Interviewer: The target is a recombinase, with this sequence: MNKAEKEHMRRVAELGCIICGQPAELHHINNSTMGKRSSNYEVIPLCHIHHRNGGFGIAIHAGLRTWQENHGYEKDLLEEVKKRLELL

The starting minibinder is: DDNFARLLIAFAQIDNLDDGPPDPEPPRRLFRRYRARVGDARARALVRRIVREHPPLPNLKRLLQ

Structure prediction before any mutation:
């Protein structure tokens, strides 16, 4: 991971959870490219509840489809993150 | 406290995702500043909570040693 990627990820985490504003982990959005990680620029900030520890429909790791129905598509949320970073 | 938690989690996760050699110093430096401000007991309590709630991150556990 290069310096620019680390700086980007730090700025994203400083936004707080895109859903609730609490301290956030970085979630690489899902893509269907087999054998490839998503880019380090394709991260959204999710608190531990919305990322991993919440139940079905609350944590993205517990059910992506239902999560997106409740909170919005990952790609749209990624665009929201980018917009917030530009305003900073 | 929320700003410290945000930055600490960010630094630890970025280091964990990095394929290069671990760099323990950014989270240690942040922890030392926070401890100086709030005291050792309070700083360690917050770190223990973060370690419990977030995935195991080696450089966070080291702060408690």
């Amino acid at each position: 991971m290069n310096k620019a990627e680390k700086e980007h990820m730090r700025r994203v985490a400083e936004l707080g959870c895109i859903i609730c504003g609490q301290p956030a982990e970085l979630h690489h959005i899902n893509n269907s490219t087999m054998g490839k990680r998503s880019s380090n620029y394709e991260v959204i900030p999710l608190c531990h509840i919305h990322h991993r520890n919440g139940g079905f429909g609350i944590a993205i790791h517990a059910g992506l489809r239902t999560w997106q129905e409740n909170h919005g598509y990952e790609k749209d949320l990624l665009e929201e993150v980018k917009k917030r970073l530009e305003l900073l | 406290d929320d700003n410290f938690a945000r930055l600490l989690i960010a630094f630890a996760q970025i280091d964990n995702l990095d394929d290069g050699p671990p760099d323990p110093e950014p989270p240690r430096r942040l922890f030392r500043r926070y401890r100086a401000r709030v005291g050792d007991a309070r700083a360690r309590a917050l770190v223990r909570r973060i370690v419990r709630e977030h995935p195991p991150l080696p450089n966070l556990k080291r702060l408690l040693q």

Designer: All structures and binding changes here are computational predictions, unconfirmed by measurement.

Interviewer: What should the binder mutations F11H+R28A+I50L+E53D do to binding?

Designer: Probably strengthen it greatly, and this mutant becomes the reference. In the binder's first helix, H11 still rests against target R10 and adds a hydrogen bond to target E14, which phenylalanine's side chain cannot make. In its third helix, L50 reaches target P23, and D53 gains a hydrogen bond to target H48. Position 28 makes no steady contact either way. No single mutation can take the credit.

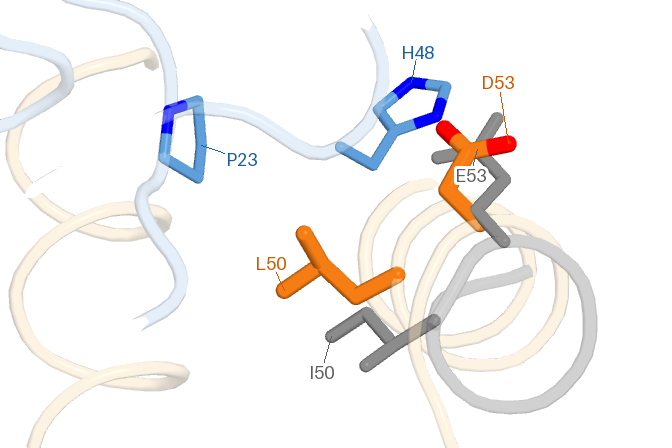
E53D and I50L near target P23 and H48, with old side chains gray, new ones orange and target residues blue. These views use one predicted model apiece and draw its polar contacts as dashes; a bond that most other predictions lack is treated as absent in the text.

Interviewer: Say whether I9R raises predicted binding.

Designer: It doesn't; it lowers it. Both side chains meet target P23 from the first helix, but a proline ring plausibly suits hydrophobic isoleucine better than charged arginine. Binder H54 also loses its hydrogen bond to target E25.

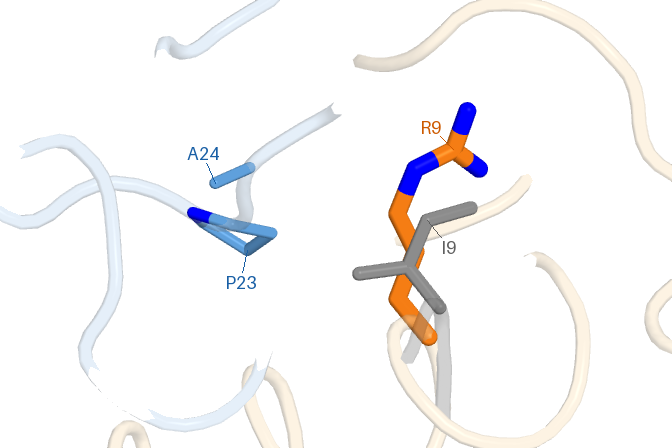
I9R beside target P23 and A24.

Interviewer: Is binding preserved in the L7R+A10D+L17Y+R49V mutant?

Designer: No, it's predicted to fall sharply, with no reliable bound arrangement. In the reference, binder L7 and A10 lie against target E14, and binder L17 against target M1. Aspartate at position 10 might repel that glutamate, but its effect isn't isolated.

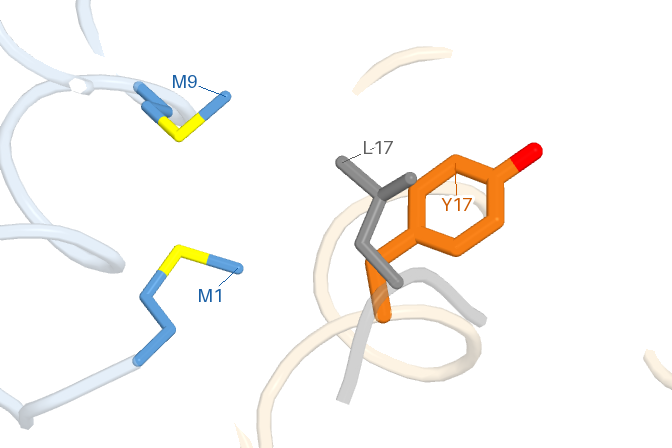
L17Y overlaid on the reference pose, near target M1 and M9.

Interviewer: Is D18A expected to keep, gain or lose binding?

Designer: Likely to keep it, and the reference stays. This loop residue trades a salt bridge with target K6 for simple packing against it, suggesting that this particular charge pair adds little.

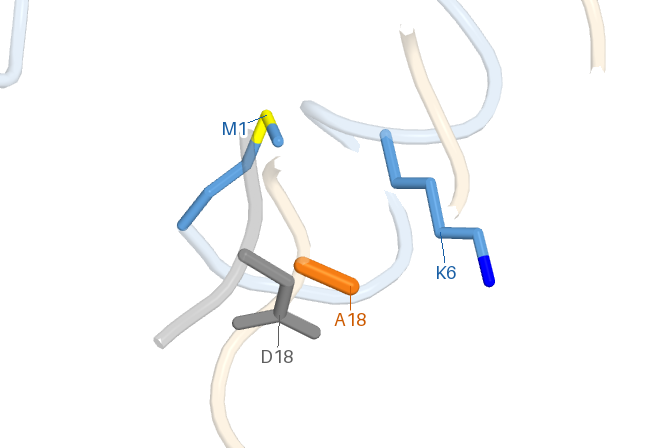
D18A beside target M1 and K6.

Interviewer: What would you expect from R6T+L7M+I14E+D15Q?

Designer: Probably much weaker binding, and the binder can't be placed with confidence. In the reference, binder R6 hydrogen-bonds to the backbone of target E14, while binder I14 nestles against target K6, M9 and R10. Burying a glutamate against methionine and those hydrocarbon stems may be costly.

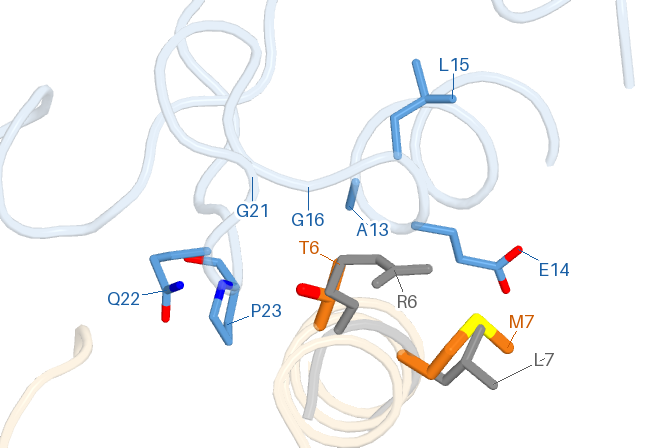
R6T and L7M overlaid on the reference pose, near target E14, G16 and P23.

Interviewer: Does D15E raise predicted binding?

Designer: It does, by a lot, giving a new reference. Aspartate in this first-helix position only grazes target K6, whereas glutamate forms a salt bridge with it. The extra methylene presumably brings the same charge within reach.

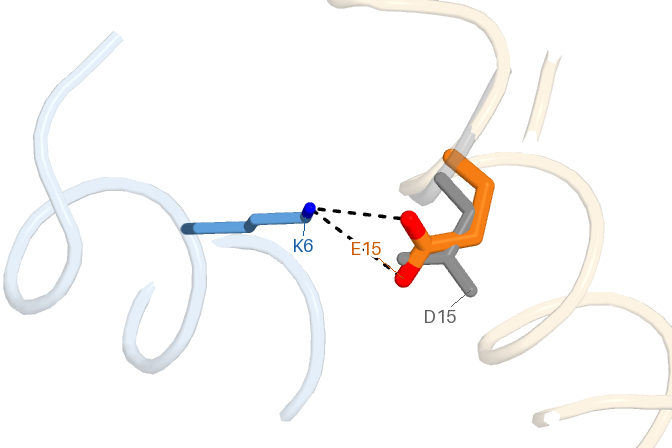
D15E beside target K6.

Interviewer: Is binding preserved with D2L+I14V?

Designer: Preserved and improved, in the prediction, so both carry forward. Near the start of the binder's first helix, D2 has no steady partner, but L2 lies against target Q22 and P23. The smaller V14 retains isoleucine's contacts with target K6, M9 and R10. The added hydrophobic packing may explain the gain, though neither mutation appears alone.

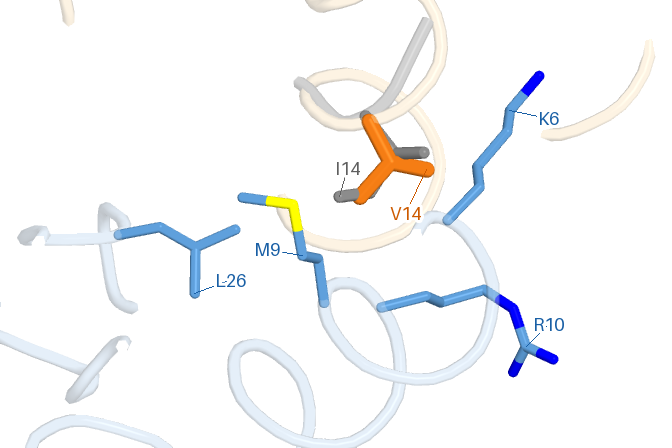
I14V among target K6, M9, R10 and L26.

Interviewer: Should R6K+L7A+A10L+L17F keep, gain or lose binding?

Designer: Likely to lose a great deal, and no convincing complex emerges. Binder A10 sits against target A13 and E14 in the reference, where leucine may not fit. Lysine may also miss the hydrogen bond that binder R6 now makes to the backbone of target G21.

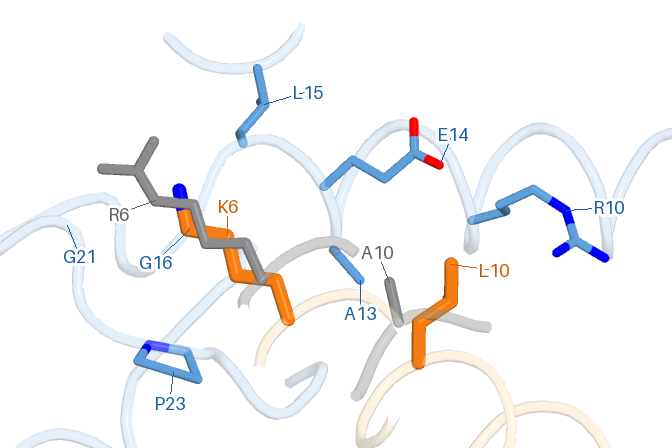
R6K and A10L near target A13, E14, G16 and G21.

Interviewer: What would R6Y alone do to binding?

Designer: Probably weaken it greatly. Tyrosine keeps arginine's contacts with target G16 and G21 and adds target E14, Q22 and P23. However, binder I9 and L50 lose target P23, and binder L2 loses target Q22. The ring may gain its contacts by displacing its neighbours.

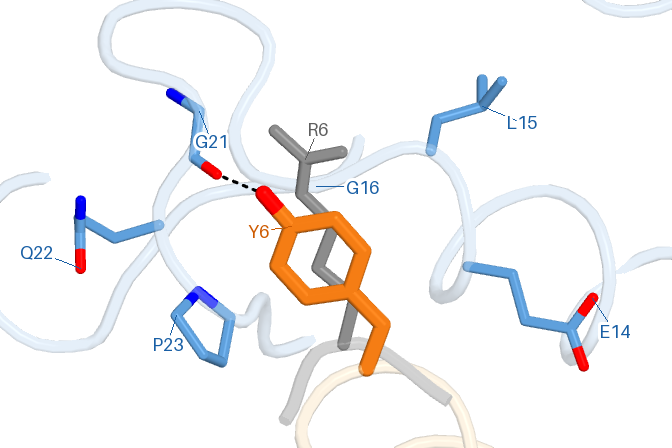
R6Y among target E14, G16, G21, Q22 and P23.

Interviewer: Say whether L7Q+H11D+D53T+P55Q raises predicted binding.

Designer: It doesn't; it lowers it steeply, leaving the binder's placement uncertain. H11D puts a negative charge where histidine hydrogen-bonds to target E14, so repulsion is plausible. The reference contacts of binder D53 and P55 with target R52 may suffer too.

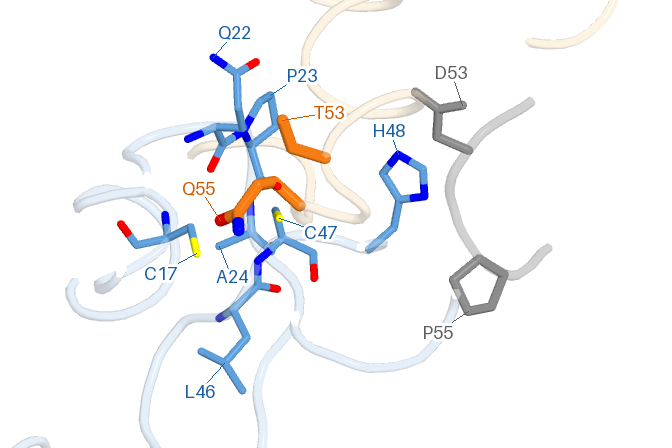
D53T and P55Q overlaid on the reference pose, near target P23, C47 and H48.

Interviewer: Is binding preserved with R6K+L7V+E15F+D53G?

Designer: No, it's predicted to be much reduced. Binder K6 lacks the hydrogen bond to target G21, F15 loses the salt bridge to target K6, and G53 only brushes target H48 and N53. Binder V7 still meets target E14. The lost polar contacts probably share the blame.

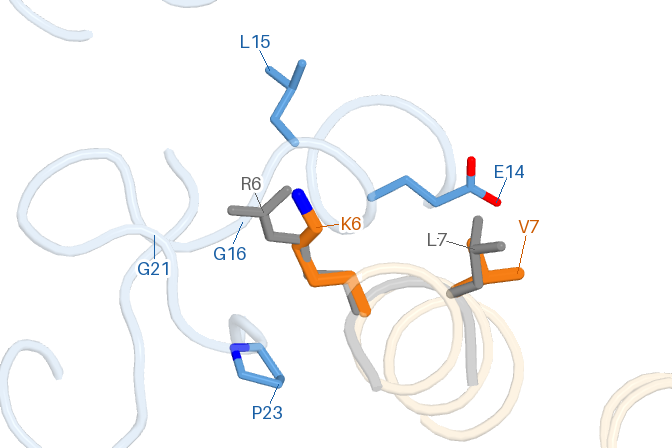
R6K and L7V near target E14, G16, G21 and P23.

Interviewer: Would E15K keep, gain or lose binding?

Designer: Likely to lose it heavily. The salt bridge to target K6 disappears, and the new lysine finds no steady partner. Together with D15E, this suggests that the position needs both negative charge and reach.

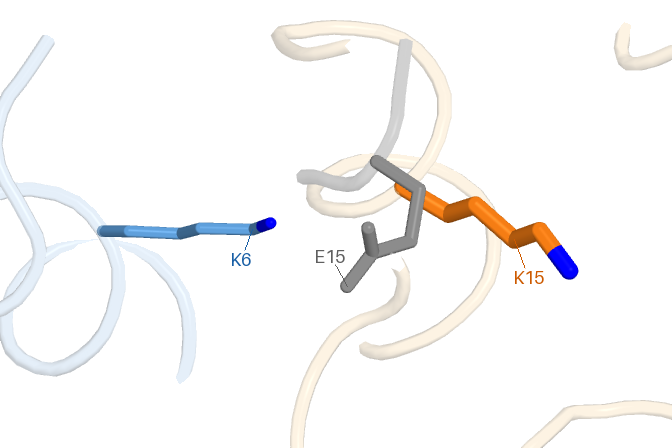
E15K beside target K6.

Interviewer: What do you expect H11N+D53E to do?

Designer: Probably weaken binding substantially. Binder N11 keeps histidine's contacts with target R10 and E14, and E53 still lies against target H48, though its backbone hydrogen bonding shifts from target R52 to H48 and N53. Binder L50 loses target P23, but the contacts don't readily explain so large a drop.

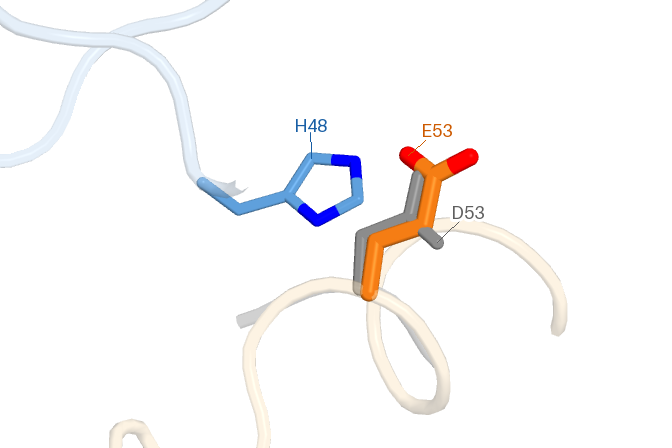
D53E beside target H48.

Interviewer: Does A5Y+I9M raise predicted binding?

Designer: No, it lowers it. In the binder's first helix, Y5 presses against target P23, which alanine only skims, and M9 keeps isoleucine's contact there. Binder L2 loses that same proline, perhaps through crowding.

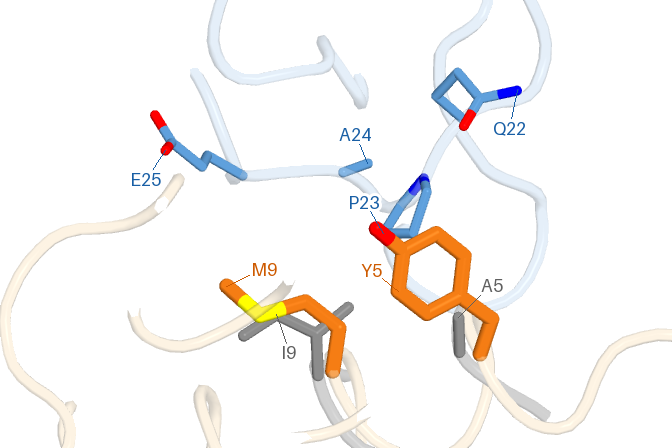
I9M and A5Y near target Q22, P23, A24 and E25.

Interviewer: Is binding preserved with L2P+L7I+D18I+H54M?

Designer: No, computed binding is far weaker, without a trustworthy docked structure. Methionine is unlikely to reproduce the hydrogen bond from binder loop residue H54 to target E25, and proline may forfeit leucine's packing against target Q22 and P23.

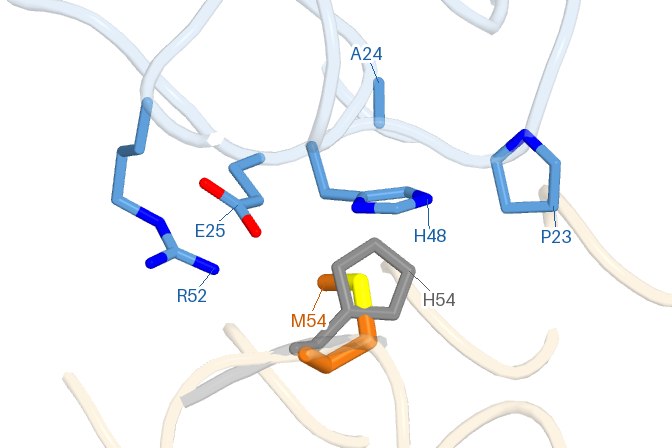
H54M overlaid on the reference pose, near target E25, H48 and R52.

Interviewer: Is R6Y+Q13V+V14Y+D18W expected to keep, gain or lose binding?

Designer: Likely to lose much of it, and no clear binding mode appears. R6Y is already unfavorable alone. Valine also lacks the amide that lets binder Q13 hydrogen-bond to the backbone of target A24 and L26, while the aromatics at 14 and 18 may crowd target K6.

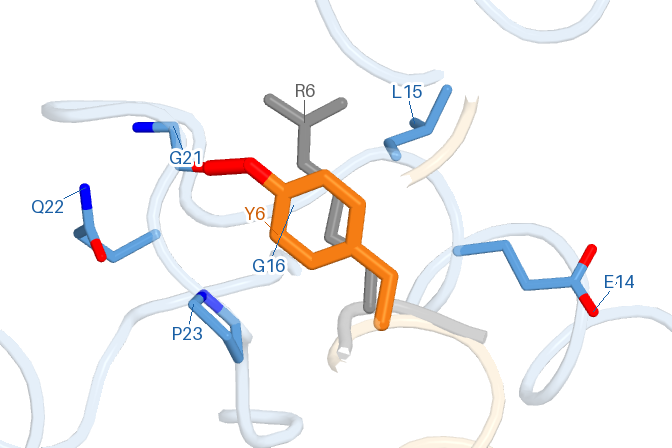
R6Y near target E14, G16, G21 and P23.

Interviewer: What should R6L+L17P do to binding?

Designer: Probably weaken it severely. Binder L6 touches target P23 but gives up the hydrogen bond to target G21. P17 loses leucine's packing against target M1 and M9. Proline may also distort the end of the first helix, since neighbouring D18 loses its salt bridge.

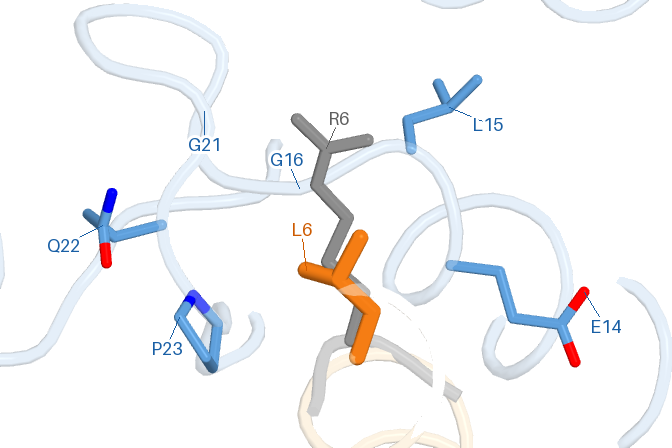
R6L near target G16, G21 and P23.

Interviewer: Say whether I9V raises predicted binding.

Designer: It doesn't; it lowers it sharply. Valine still meets target P23, but binder Q13 loses its hydrogen bond to target A24, and binder L17 leaves target M1 and touches target L26. The shorter side chain may let the helix settle differently.

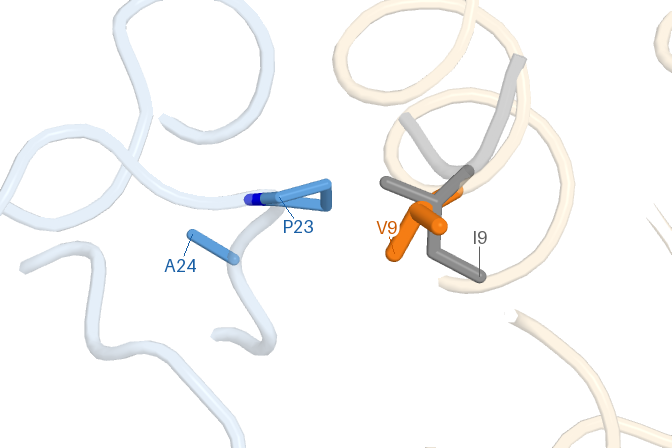
I9V beside target P23 and A24.

Interviewer: Which design is best overall?

Designer: The one carrying D2L+F11H+I14V+D15E+R28A+I50L+E53D, with a confidently modelled interface and predicted binding far better than the start: DLNFARLLIAHAQVENLDDGPPDPEPPARLFRRYRARVGDARARALVRRLVRDHPPLPNLKRLLQ

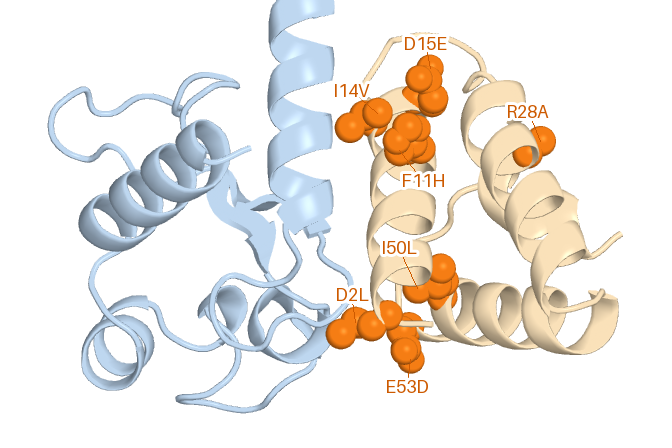
The final complex, target pale blue and binder pale orange, with side chains that differ from the start as orange spheres.

Interviewer: What does this target want from a binder?

Designer: The predictions favor an interface carried mainly by the first helix. Aliphatic binder residues L2, I9 and L50 surround target P23, with isoleucine preferred at 9. Small A10 fits against target A13 and E14, while hydrophobic V14 and L17 cover target M9.

For polar contacts, they favor glutamate at binder position 15 for target K6, arginine at 6 and glutamine at 13 for the target backbone, histidines at 11 and 54 for target E14 and E25, and aspartate at 53 beside target H48. Only the preferences at 6, 9 and 15 rest on single mutations, while position 18 tolerates alanine.

They argue against reversing the charge at 15, shortening or charging 9, and placing tyrosine at 6. More tentatively, they disfavor acids at 10, 11 or 14 and proline in the first helix.